The target is the large ribosomal subunit protein uL14: MKAINAKVTRALVQGSTLATCDNSGAKLIKIISIKKLKTTKKRMPAAGIGDLFLASVKKGKPEMRKQVVFAVLVRQRKEYRRPDGTRVKFEDNAAVILKDDKGNPKGTLLKGPVAKEAAARWPGVSKIASIII

The starting binder is a nanobody, numbered sequentially rather than by an antibody scheme: QVQLQESGGGLVQPGGSLRLSCIASGRTSILLSMGWFRQVPGKERTFVSGIALSSDSTYYVNSVKGRFTISRDRAKNTVYLQMNSLKPEDTAVYYCAAAERYSFKRYWGQGTQVTVSS

Predicted starting complex, target first:
């Protein structure tokens, strides 16, 4: 029998800002829209761990600033439940910058942990993560 | 199957130190990462520090950076958390956690209580 998947609570909406944890050149990003998230209840879309979103780069290298990039959330402050029933969270929100909507990272290294839920969904992210937890 | 056993918790005054240990047993070769979470009663387990078992890369959350050091003894399959300059807000049950390669299945220890009070 397969284990129950994590129930990721989504708490980051359009306009939310968060740091990156990679070496892509972007340091701070602002969520513009959340990709592949459909709501049937007319709620404001929100991102959680493992979600793909579009963001504008607010701080970083000159060539990155004001650019619109794809990103995946890999840590979140909002707690969520894992299949074993435990509720876990991180002290920060952090994202990885992608080259495309296929999960190919722009950077080559991640600083800090990637939540297992993001690593399981995005193989490209898991390949550059040193700590998955 | 992997089993984790924590030790080293206790009561300490503010500014004091403790060293937590986590011994991994069973099929430890399948593990990718180990780390520590902490939990105040009625709250969630919050990530504190982690170590990559292949490279010994480490990470610390900002609230403990500079005070806590994670390390390991590869021969003993043991991960340590040296906690210095302890503060009352560090009071929690500390859980060792480990993740498998590929499946990312999570293992937890039983927890060890750390209490920092004057």

The site combines the target's hydrophobic tail (S130, I131, I132, I133), a helix bearing K116, A119 and A120, and a charged stretch from R81 to E91. At the outset, the nanobody's CDR loops gather around the tail and helix, while its framework residues 44 to 47 lie along the charged stretch. All structures here, and all verdicts on binding, come from computation rather than measurement. Each mutant is built on and compared with the reference, the best design so far.

Relative to the reference, G50K/T58D is predicted to strongly disfavor complex formation. Both original CDR2 residues only graze target I131, and the mutant has no reliable pose. Charged groups may be unwelcome beside this nonpolar side chain, but the two replacements cannot be judged separately here.

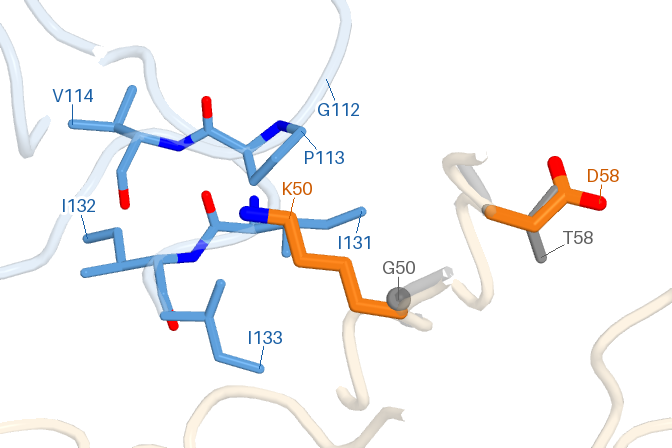
G50K/T58D is overlaid on the reference pose near target P113 and I131, with old side chains gray, new ones orange and target residues blue. Each close-up shows one of several predicted models, with close polar atoms joined by dashes; the discussion ignores those that don't recur across predictions.

Taken alone, G50R is expected to bind far less tightly than the reference. Again no dependable pose emerges. Lysine and arginine are both long and positive, so a reasonable inference is that the space next to target I131 suits glycine because it cannot take such bulk or charge.

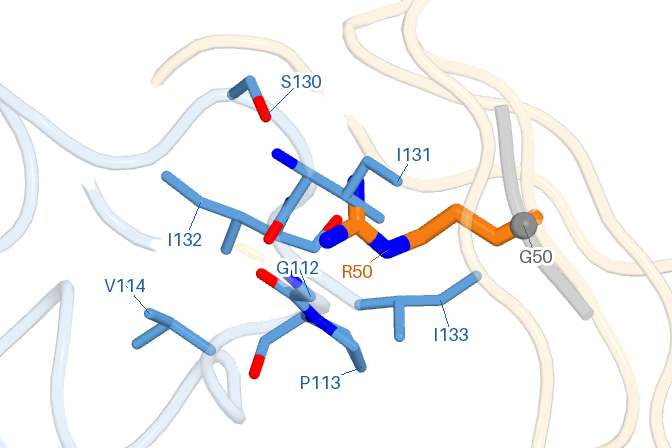
G50R is overlaid on the reference pose near target P113 and I131 to I133.

Let's talk about S57M/F104L. It helps predicted binding and becomes the reference. In CDR2, S57 hardly reaches target S130 and I131, whereas the longer, flexible methionine packs against both. In CDR3, leucine keeps the phenylalanine's contacts with target K116 and A120 but gives up A119 and I132. Binder R101 also gains hydrogen bonds to target S126 and K127, while binder Y59 loses touch with target K111. Better coverage of the tail may contribute, though the credit belongs to the pair.

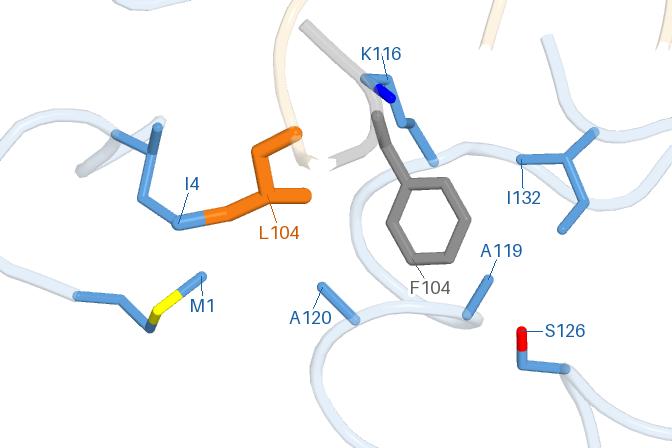
F104L is shown with target K116, A119, A120 and I132.

Given L32S/G35W, predicted binding drops sharply. In the reference, CDR1 residue L32 rests on target I132 and G35 brushes target I133, but the mutant cannot be placed with confidence. Serine removes a hydrophobic contact, and tryptophan may overfill a glycine's space. Either could be responsible.

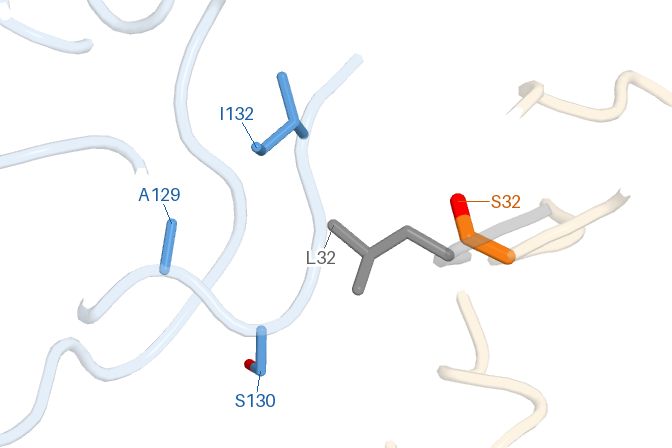
L32S is shown with target A129, S130 and I132.

In the model, K105Y seems to disfavor complex formation severely. The CDR3 lysine hydrogen-bonds to target K116 through its own backbone, which tyrosine could in principle do too. The contacts therefore do not explain why the mutant lacks a convincing pose.

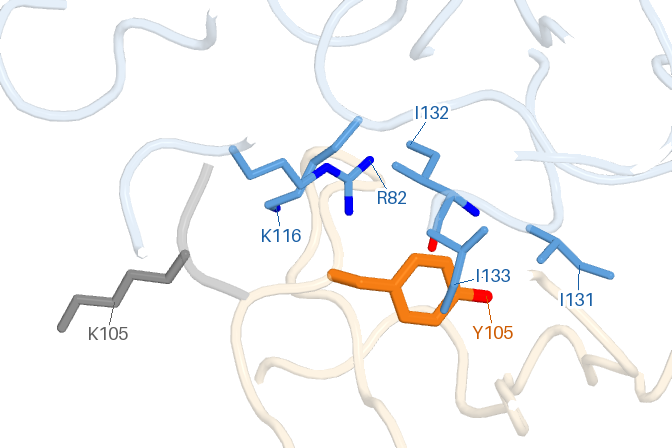
K105Y is overlaid on the reference pose near target R82, K116 and the tail.

By the calculations, S33Q/Y102E may well bind more tightly than the reference, and both replacements are carried forward. In CDR1, glutamine preserves the serine's hydrogen bond to the backbone of target I132, and its packing moves from I131 to I132. In CDR3, Y102 only skims target S126 and K127, and glutamate makes no lasting contact.

The pose also shifts. Binder E44 leaves the like-charged target E79 and forms a salt bridge with target R81, while binder F37 trades target V88 and I133 for T86. This improved charge pairing could explain the gain, but it cannot be traced to one replacement.

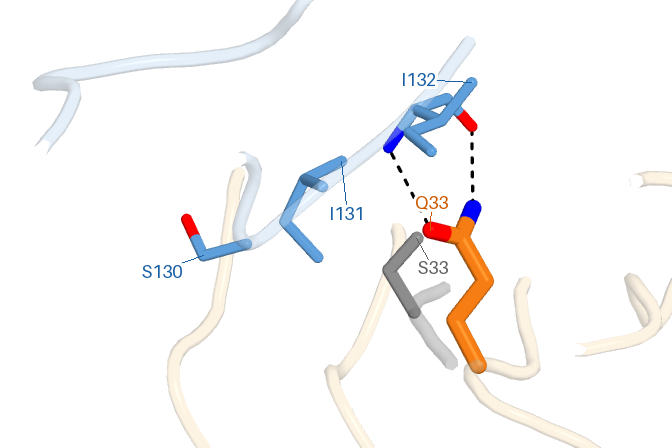
S33Q is shown with target S130, I131 and I132.

Let's talk about S103E/L104F. It badly hurts predicted binding, leaving no trustworthy pose. Binder S103 has no steady partner, while L104 now contacts target K116, A119, A120 and I132. Phenylalanine was accommodated at 104 in the starting design, so the trouble may be the new negative charge, or a ring that no longer fits the shifted pose.

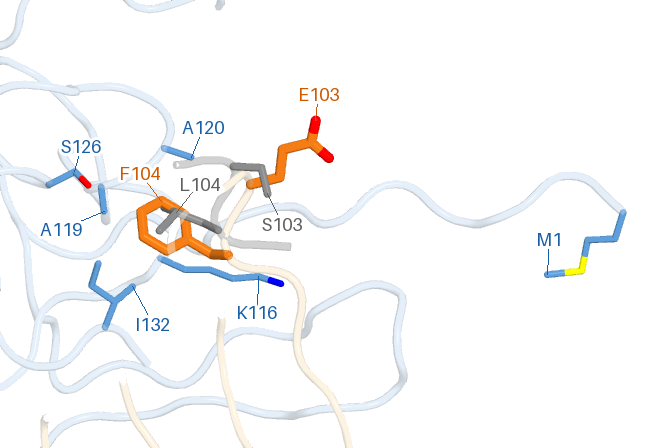
S103E/L104F is shown with target K116, A119, A120 and I132.

With K105Y introduced into the current reference, computed binding again falls steeply and no reliable pose is found. This time the lysine has no persistent target contact to lose. Together, the two results suggest an indirect role, perhaps in shaping CDR3.

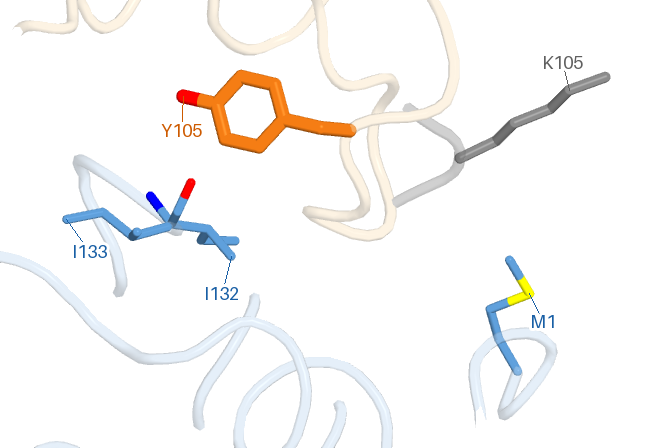
K105Y is overlaid on the reference pose near target M1, I132 and I133.

Relative to the reference, A52V is predicted to weigh heavily against complex formation. This CDR2 alanine lies at the very edge of contact with target S130 and I131. Valine adds just two methyl groups, yet the pose becomes uncertain. Branching so near the backbone may crowd the tail or distort the loop.

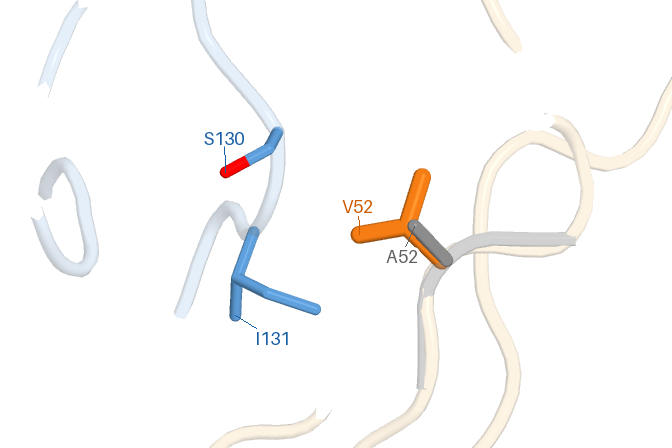
A52V is overlaid on the reference pose beside target S130 and I131.

On its own, A99L is expected to bind more tightly, and it becomes the reference. The CDR3 alanine has no steady target contact, whereas leucine reaches target I132, which binder L104 now relinquishes. Since nothing else is replaced, the gain belongs to L99, probably through better hydrophobic packing on the tail.

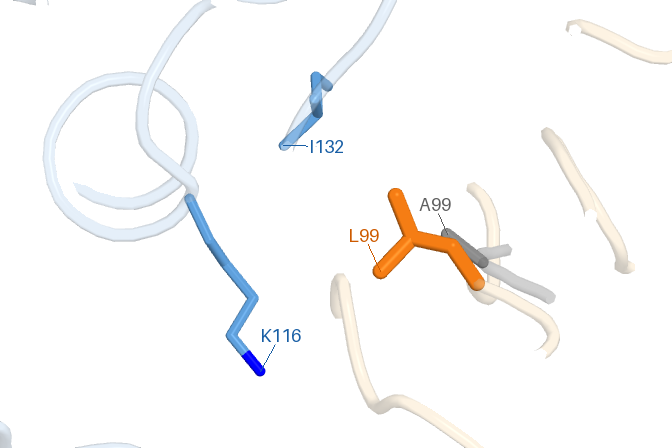
A99L is shown with target K116 and I132.

Let's talk about L99I/R106K. It greatly weakens predicted binding, and no credible pose remains. Isoleucine branches closer to the backbone than leucine and may not reproduce the fit against target I132. Binder R106 sits near the positive target residues R82 and K116, and lysine would keep that repulsion. Which of these conservative replacements matters is unresolved.

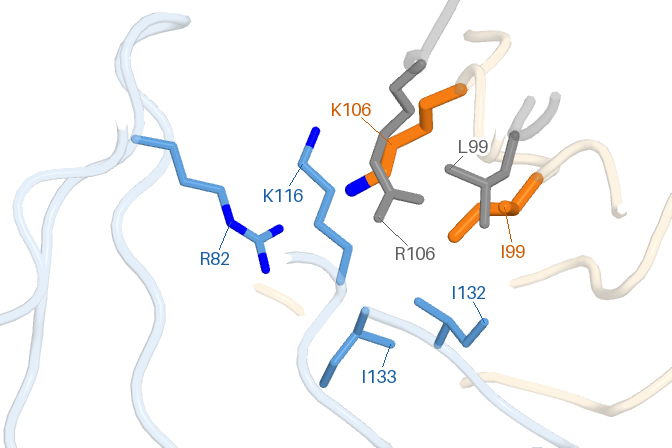
L99I/R106K is shown with target R82, K116, I132 and I133.

Given Q33F, modelled binding drops by a wide margin. In the reference, Q33 packs on both target I131 and I132 and hydrogen-bonds to the I132 backbone. The mutant adopts a different pose, with F33 against target L54 and F70. A phenyl ring cannot supply that hydrogen bond and may also be too bulky for the original site.

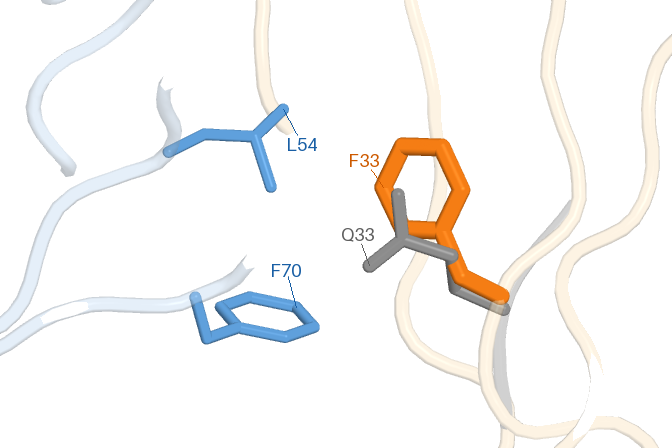
Q33F is shown near target L54 and F70, with the reference binder overlaid on the mutant's pose.

Compared with the reference, Q33Y/S103D seems, in the model, to strongly disfavor complex formation. No pose is well supported. Tyrosine has a hydroxyl, but it is probably too far out to replace the glutamine's bond to target I132. Aspartate again puts an acid at binder position 103, where serine has no steady contact, but neither acid has been tested alone.

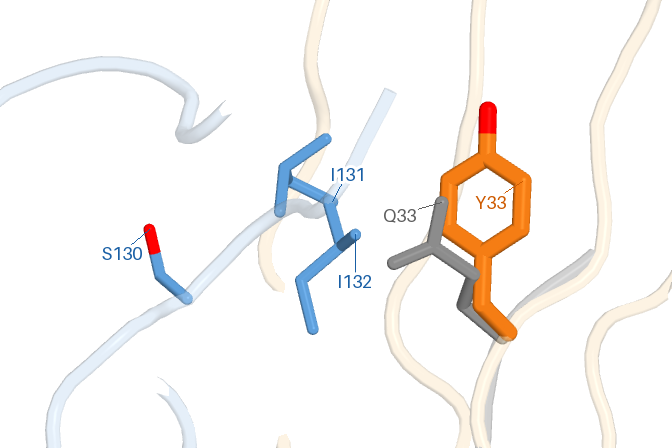
Q33Y is overlaid on the reference pose near target S130, I131 and I132.

As a pair, Q33H/L99R is expected to bind much less tightly than the reference. Histidine keeps the hydrogen bond to the target I132 backbone and packs on I131, but no longer on I132. Arginine both packs on I132 and bonds to its backbone, yet brings a positive charge near target R82. Binder L32 and A52 gain contacts with the tail, while binder E44 loses its salt bridge to target R81, and binder T46 and L104 lose target R87 and K116 respectively. Repulsion and these losses plausibly outweigh the gains, so a hydrogen bond at 33 is no guarantee.

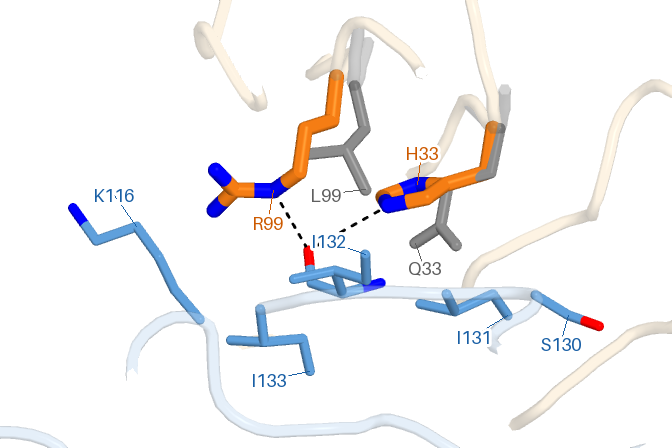
Q33H/L99R is shown near target K116 and S130 to I133, with the reference binder overlaid on the mutant's pose.

Let's talk about L99A/L104I. It hurts predicted binding greatly. Alanine gives up the leucine's contact with target I132, and isoleucine at 104 keeps target K116 and A120 but misses A119. A new salt bridge between binder K65 and target E91 evidently does not compensate. Undoing A99L probably accounts for part of the loss, while the share due to L104I is unknown.

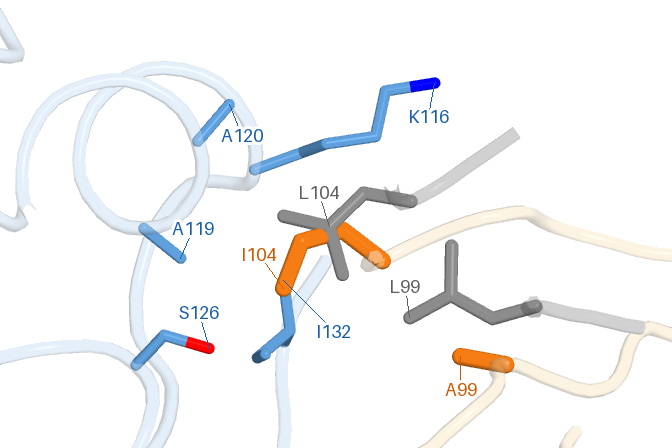
L99A/L104I is shown with target K116, A119, A120 and I132.

The best design overall carries S33Q/S57M/A99L/Y102E/F104L. It has a confidently modelled interface and is predicted to bind far better than the starting nanobody.

Its sequence is: QVQLQESGGGLVQPGGSLRLSCIASGRTSILLQMGWFRQVPGKERTFVSGIALSSDMTYYVNSVKGRFTISRDRAKNTVYLQMNSLKPEDTAVYYCAALERESLKRYWGQGTQVTVSS

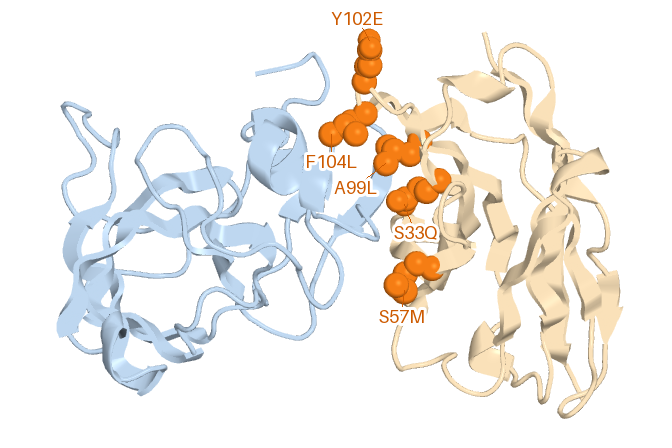
The final complex is shown with the target pale blue, the binder pale orange and the side chains that differ from the start as orange spheres.

For this target, the predictions favor a binder that covers the tail with well-fitted, mostly nonpolar side chains. Binder L99 meets target I132, M57 meets S130, and the aromatic F47 and Y59 cover I133. Position 33 suits a slender hydrogen-bonding residue such as glutamine, which can reach the I132 backbone, and leucine at 104 fits against the helix at K116, A119 and A120.

The polar part of the interface rests on the framework. The acidic binder E44 pairs with target R81 and R87, binder R45 makes backbone hydrogen bonds to target G85 and R87, and binder N62 bonds to target E91. These positions were never varied, so their importance is inferred from contacts alone.

The predictions argue for keeping binder positions 50 and 52 small, and against an aromatic ring at 33 or tyrosine at 105. More tentatively, since they appear only in double mutants, they also discourage acids at 103, isoleucine at 99 or 104, and added positive charge near target R82.